Engineer: The target is a prophage protein, with this sequence: MNLKEVVKSMCKAYPGGREAMAGALGMTVTQFNNNLYEKNGCRFFEVSELEAMEDISNTSHLAEYFARRRGALLVDVPHLEELDRVDLFSRAMRTSAARGQVDQIIEQALEDGVIERHEAEEIMVHHRRHLAAREEEIAAIITLFSRKKK

The starting minibinder is: NNFNSRDLTAEDYLKMKKYFEIFAFVLVRMKGGRLSEEDERELERAAEAFRRAYRYFKENGLDGFMEAFRRFMREEGLSELFEEFMRRLEEQ

A model of the two together, with the target as the first chain:
Amino acid sequence: MNLKEVVKSMCKAYPGGREAMAGALGMTVTQFNNNLYEKNGCRFFEVSELEAMEDISNTSHLAEYFARRRGALLVDVPHLEELDRVDLFSRAMRTSAARGQVDQIIEQALEDGVIERHEAEEIMVHHRRHLAAREEEIAAIITLFSRKKK
Amino acid sequence: NNFNSRDLTAEDYLKMKKYFEIFAFVLVRMKGGRLSEEDERELERAAEAFRRAYRYFKENGLDGFMEAFRRFMREEGLSELFEEFMRRLEEQ
């Protein structure tokens, strides 16, 4: 997936699509398309415009694009302001259950000695869920047991 | 009524962590390796029962916690899950 496809995906996620996105950026659809397709001497969007489209569409498509370019995974980070609402027991159980699902799915996929493409995709879906749960659990541990500041 | 995680000491967390892991393992295996949305809600009810029972650990140690956890799991209709957890725990 290239950056042109990222912009198209952000437009699809935004109500009113490309036309509404262009308007939100203060552009006509013609101006928007010129940037998107690099027509009429126009350059592709600036980084700030891409970030604005990501914010407006409320997606993480741009961040995911760059993470994948680096061979990395995007993981959400919880907000620190919710300290009193952190439930470490629940976080720990969710993490363990998510890990257990990954392990069971792998064990089941290996029964035939071969992991098929659809099985590999399912494994990775659950793996990403486990990573997200683990990140939340670790953040909760650090939040709960770190030295408090004023 | 709600136990705030801020009342949890580091020592107590480390003592209880293995029970989180065993419990979650048992649940996942009983559900065939994948949790549906209903199974996720069941996990949340079990987590709440675990949290409610923790208060009894501080006063009565592990035995008090287990007795309370059994009771709260029964109230949630999860006695079978609790008994399988106990069977697995005893294998350790």

Analyst: The structures and effects on binding here are all computed, so they are presumably reasonable estimates, but none is a measurement.

Engineer: The first step edits the binder with L8V/V28M. What happens?

Analyst: It is a much poorer predicted binder, so the start remains the parent, the design each step builds on. Binder loop residue L8 rests against target F89, and V28 in helix 1 fits against target A97, G100 and Q101. The variant cannot be placed reliably. Valine may fall short of the ring, or methionine may crowd a close approach between helices.

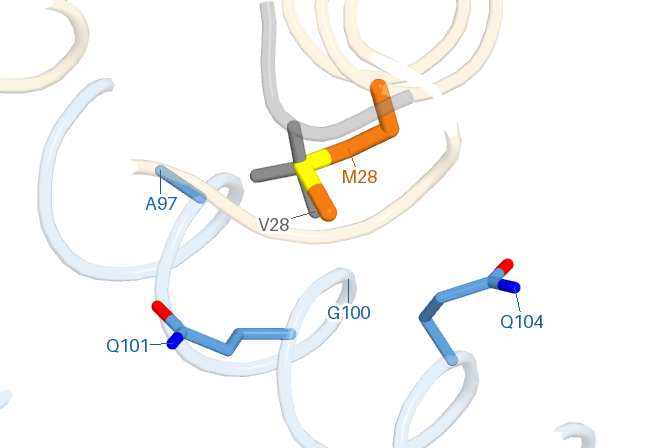
Binder edit V28M near target A97, G100 and Q101, with the old side chain gray, the new one orange and target residues blue. Only one of the repeated predictions is pictured each time, with dashes for its possible hydrogen bonds; the text follows the consensus of the predictions, so the two can differ.

Engineer: What about A10E/L43F?

Analyst: That brings a large predicted loss. Binder A10 in helix 1 touches target F145, while L43 in helix 2 lies against target M93 and R94. No dependable arrangement emerges for the variant. A charge beside an aromatic ring could be costly, as could a rigid phenylalanine in leucine's space.

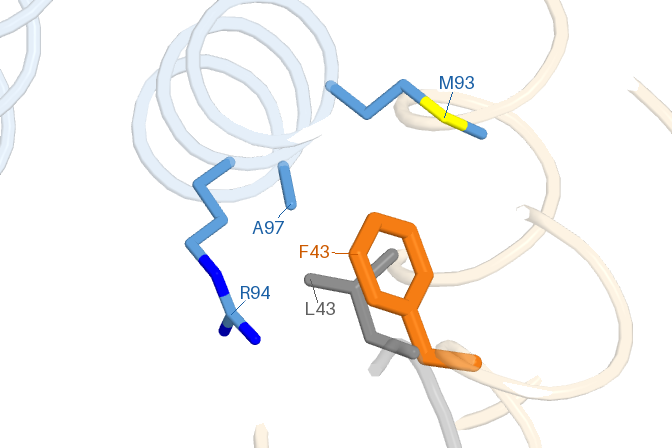
Binder edit L43F beside target M93, R94 and A97.

Engineer: How does K17Q/R29A fare?

Analyst: It is a poorer predicted binder. In binder helix 1, K17 forms a salt bridge with target E137, despite the like charge of target R134 nearby, and R29 only grazes target Q104 and E107. Losing the bridge is a plausible cause, but the edits come together and the variant's placement is uncertain.

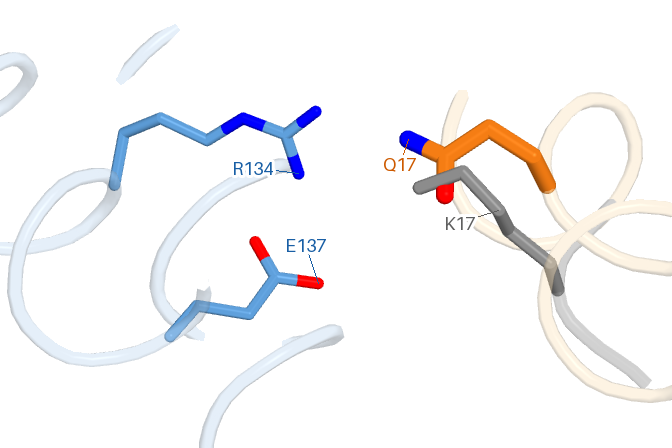
Binder edit K17Q with target R134 and E137.

Engineer: And Y13N/A24V?

Analyst: The predicted loss is large. Both sit in binder helix 1, where Y13 lies against target L88 and I141 and hydrogen bonds to E137, and A24 meets target S96 and A97. The new contacts can't be established. Asparagine probably covers less of the hydrophobic patch, and branched valine may need more room than the site offers.

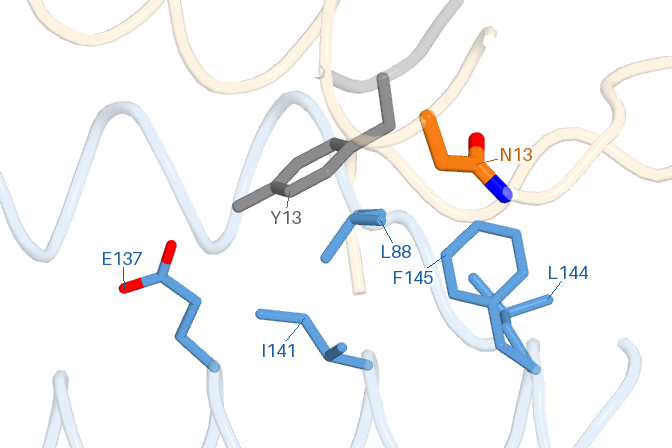
Binder edit Y13N, overlaid on the parent's pose, near target L88, E137 and I141.

Engineer: What does T9S/L35E do?

Analyst: It makes a far poorer predicted binder, with no trustworthy bound structure. Both are binder loop positions. T9 just brushes target F145, whereas L35 leans on target Q101 and hydrogen bonds to it through the backbone. Glutamate could in principle keep that bond, but may pay for partly burying its charge. The serine's share is unknown.

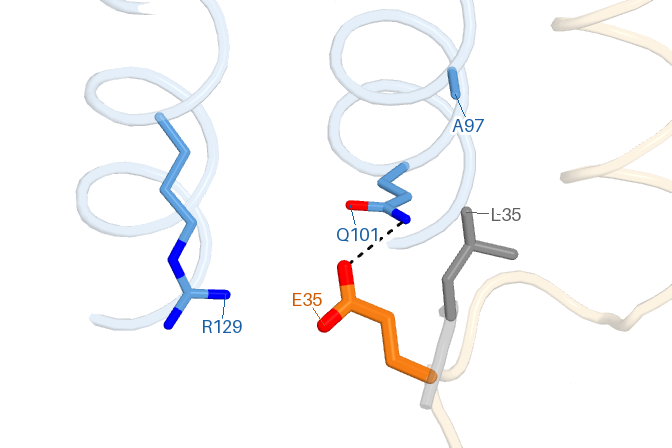
Binder edit L35E near target A97, Q101 and R129.

Engineer: Next is L43V/R51L, both in helix 2.

Analyst: This is a large predicted loss, and the start is still the parent. Binder L43 reaches target M93 and R94, while R51 pairs with target D87 and lies along F89. Where the variant sits is unclear. Valine has less reach and leucine cannot form a salt bridge, so either edit could loosen this helix's hold.

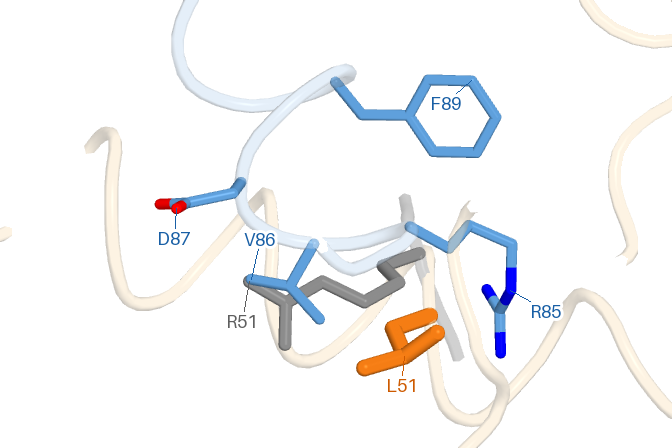
Binder edit R51L beside target V86, D87 and F89.

Engineer: What comes of M16F/F23V?

Analyst: It is a better predicted binder and becomes the parent. In binder helix 1, position 16 has no consistent target contact before or after, and V23 touches target M93 as F23 did. Those contacts don't explain the gain. The smaller valine might let the helix settle, or F16 might improve the binder's own packing.

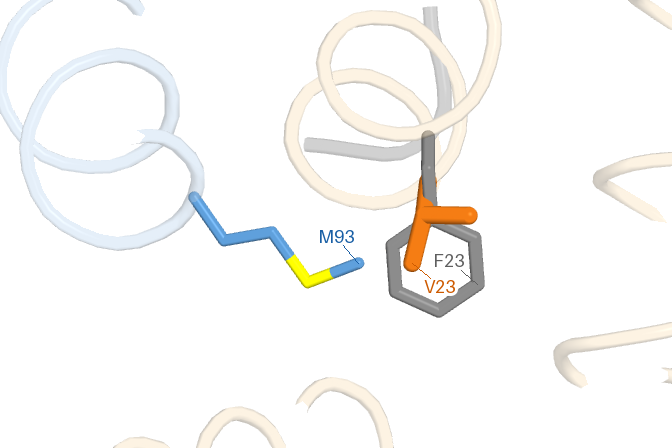
Binder edit F23V next to target M93.

Engineer: On that parent, what does L8K/L35Y give?

Analyst: A much poorer predicted binder. In the parent, binder L8 nestles against target R85 and F89, with a backbone hydrogen bond to R85, and L35 still holds target Q101. The variant finds no convincing position. Lysine may be repelled by the arginine, and tyrosine may be too bulky. Each leucine has now been replaced in different losing pairs, though never alone.

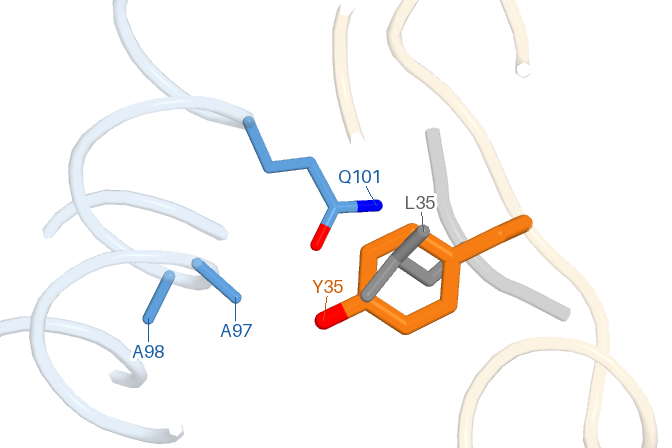
Binder edit L35Y near target A97, A98 and Q101.

Engineer: How about the loop edits R6W/R34Q?

Analyst: They give a predicted loss. Binder R6 only skims target D84, while W6 rests on target D87. Binder R34 lies along target I105, hydrogen bonds to Q108 and forms a salt bridge with E122, but Q34 makes just a hydrogen bond to E122. Elsewhere, binder L8 gains contact with target L88, and binder E44 loses its hydrogen bond to target S90. Arginine's reach and charge at 34 probably outweigh the added packing.

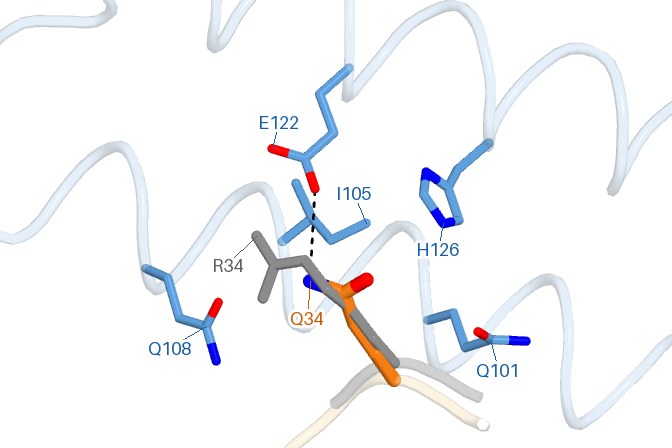
Binder edit R34Q with target I105, Q108 and E122.

Engineer: What is the result of Y13F/F50L?

Analyst: The variant is a poorer predicted binder. Lacking the hydroxyl, binder F13 loses the hydrogen bond to target E137, though it adds F89 and F145 to its contacts with L88 and I141. In helix 2, binder F50 touches target F89 and M93, but L50 has no lasting partner.

The binder also shifts. Its F16 meets target F89 and its K17 and E21 meet target A92, while its F20, V23 and A24 part from target A92, M93 and S96 respectively. Losing the ring at 50 may unseat it.

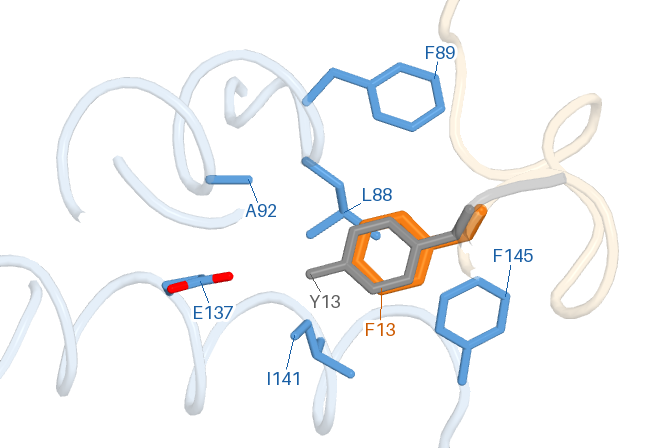
Binder edit Y13F among target L88, F89, E137, I141 and F145.

Engineer: And F20A/R51K?

Analyst: That is a predicted gain, and both edits join the parent. Binder F20 in helix 1 spans target F89, A92 and M93, while A20 touches only M93. Binder R51, in the outgoing parent, lies against target V86 and F89; K51 keeps V86 and forms a salt bridge with D87.

Binder Y13 and F16 now reach target F89, and Y13 also reaches F145. In exchange, binder Y13 and E44 lose their hydrogen bonds to target E137 and S90, and binder L43 leaves target R94. Removing a ring may let its neighbours close in, though the salt bridge could matter as much.

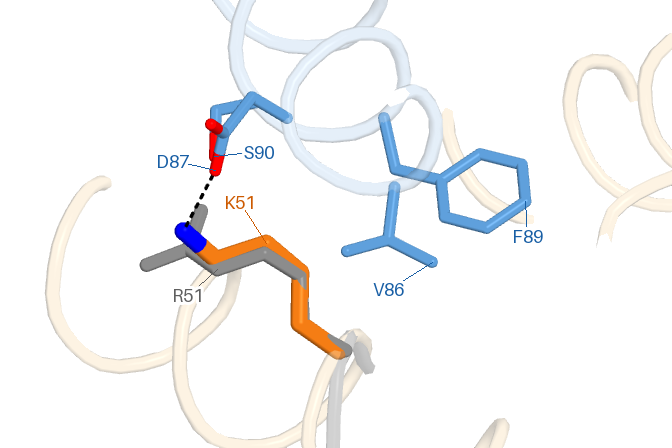
Binder edit R51K beside target V86, D87 and F89.

Engineer: What follows from N2K/T9Y?

Analyst: Predicted binding is about the same, so the parent stays. Binder loop residues N2 and T9 make only glancing contact with target D84 and F145 respectively, and neither replacement engages the target steadily. Binder Y13 also slips off target F89. The edited positions seem peripheral.

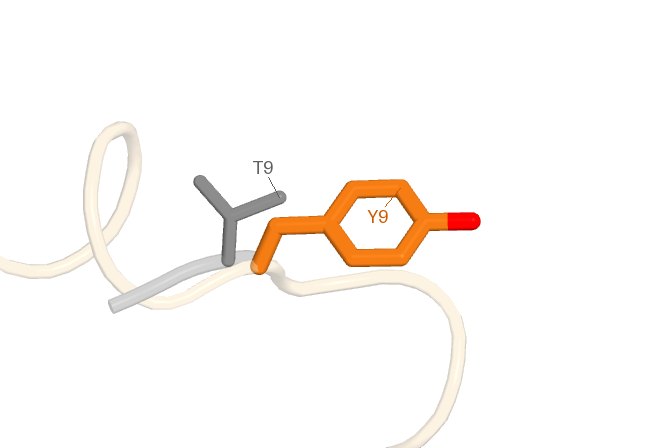
Binder edit T9Y, with no target residue close enough to draw.

Engineer: What about reversing charges in helix 2 with E44R/E48R?

Analyst: There is essentially no predicted change, and the edits are not kept. Binder E44 has a salt bridge with target R94, while R44 finds no regular partner, and position 48 has none either way. Binder Y13 again loses target F89. The bridge appears dispensable, perhaps because water competes for those charges.

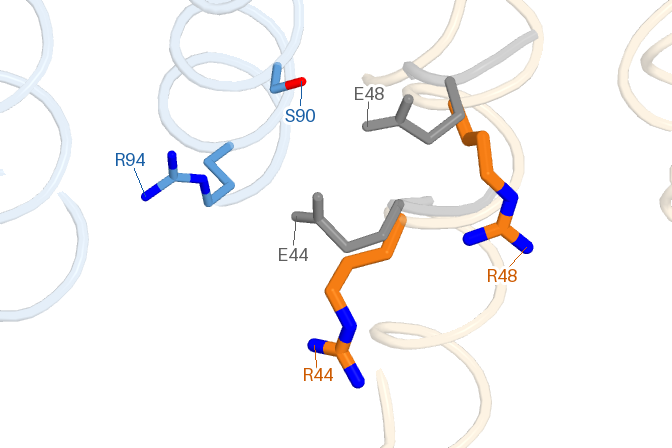
Binder edits E44R/E48R with target S90 and R94.

Engineer: How does V23M/F50H compare with the parent?

Analyst: It comes out as a poorer predicted binder. Binder M23 still touches target M93, H50 still meets target F89 and M93, and binder L43 regains target R94, so the contacts alone don't account for it. Polar histidine may suit this greasy patch less well, or methionine may restore unhelpful bulk at 23.

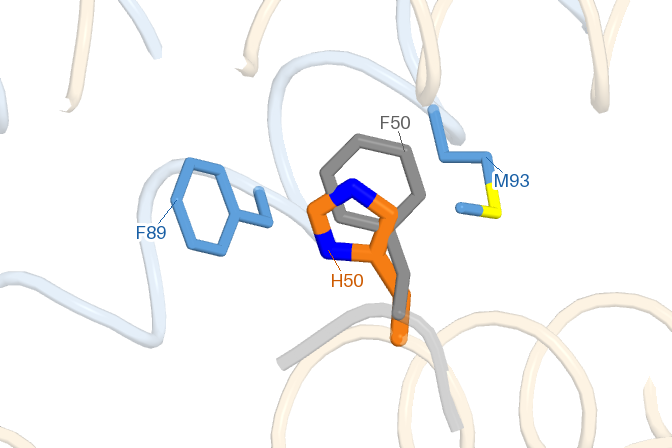
Binder edit F50H against target F89 and M93.

Engineer: And V28H/R34H?

Analyst: A large predicted loss results. Binder H28 hydrogen bonds to the backbone of target G100 and Q101, but of valine's packing against A97, G100 and Q101 it keeps only G100. Binder H34 gives up target I105, Q108 and E122 and scarcely reaches Q101.

Binder K17 and A20 pick up target A92 and F89 respectively, while binder Y13 loses target F89 and A24 loses target S96 and A97. Histidine at 28 may prop the helices apart just as the loop loses its anchor.

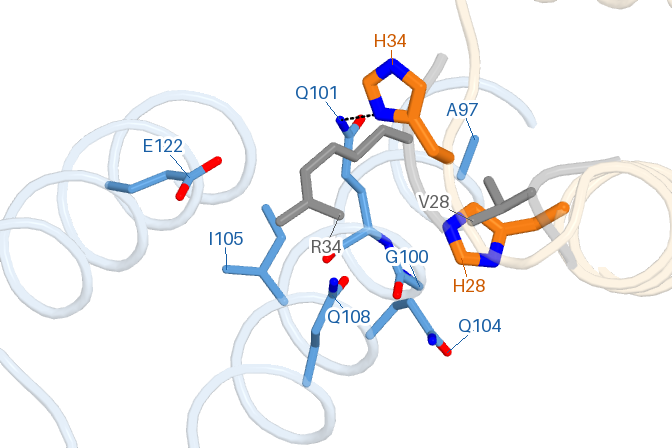
Binder edits V28H/R34H near target G100, Q101, I105, Q108 and E122.

Engineer: Which design is best overall?

Analyst: The one carrying M16F/F20A/F23V/R51K, a far better predicted binder than the start, with a confidently modelled interface: NNFNSRDLTAEDYLKFKKYAEIVAFVLVRMKGGRLSEEDERELERAAEAFKRAYRYFKENGLDGFMEAFRRFMREEGLSELFEEFMRRLEEQ

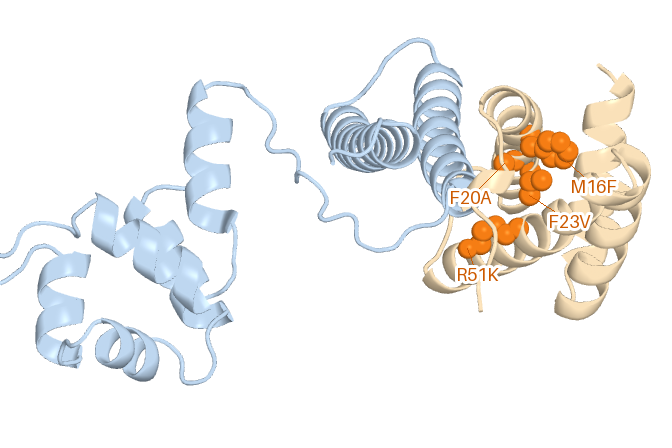
The whole final complex, with the target pale blue, the binder pale orange and side chains that differ from the start as orange spheres.

Engineer: So what does this target want from a binder?

Analyst: The edits come in pairs, so single positions are a matter of inference. The predictions favor hydrophobic cover over target F89 and M93, from binder L8, F16, L43, F50 and Y54, with binder Y13 extending it to target L88, I141 and F145. They favor small side chains at binder 20, 23, 24 and 28, facing the target helix from M93 to Q101.

Around that core, they favor positive residues at binder 17, 34 and 51, opposite target E137, E122 and D87, with a long arginine at 34 and a leucine at 35 beside target Q101. Binder 2, 9, 44 and 48 look tolerant. The changes to avoid are bulk at binder 24 or 28, charge at 8, 10 or 35, resizing L43, and smaller or more polar replacements for Y13 or F50.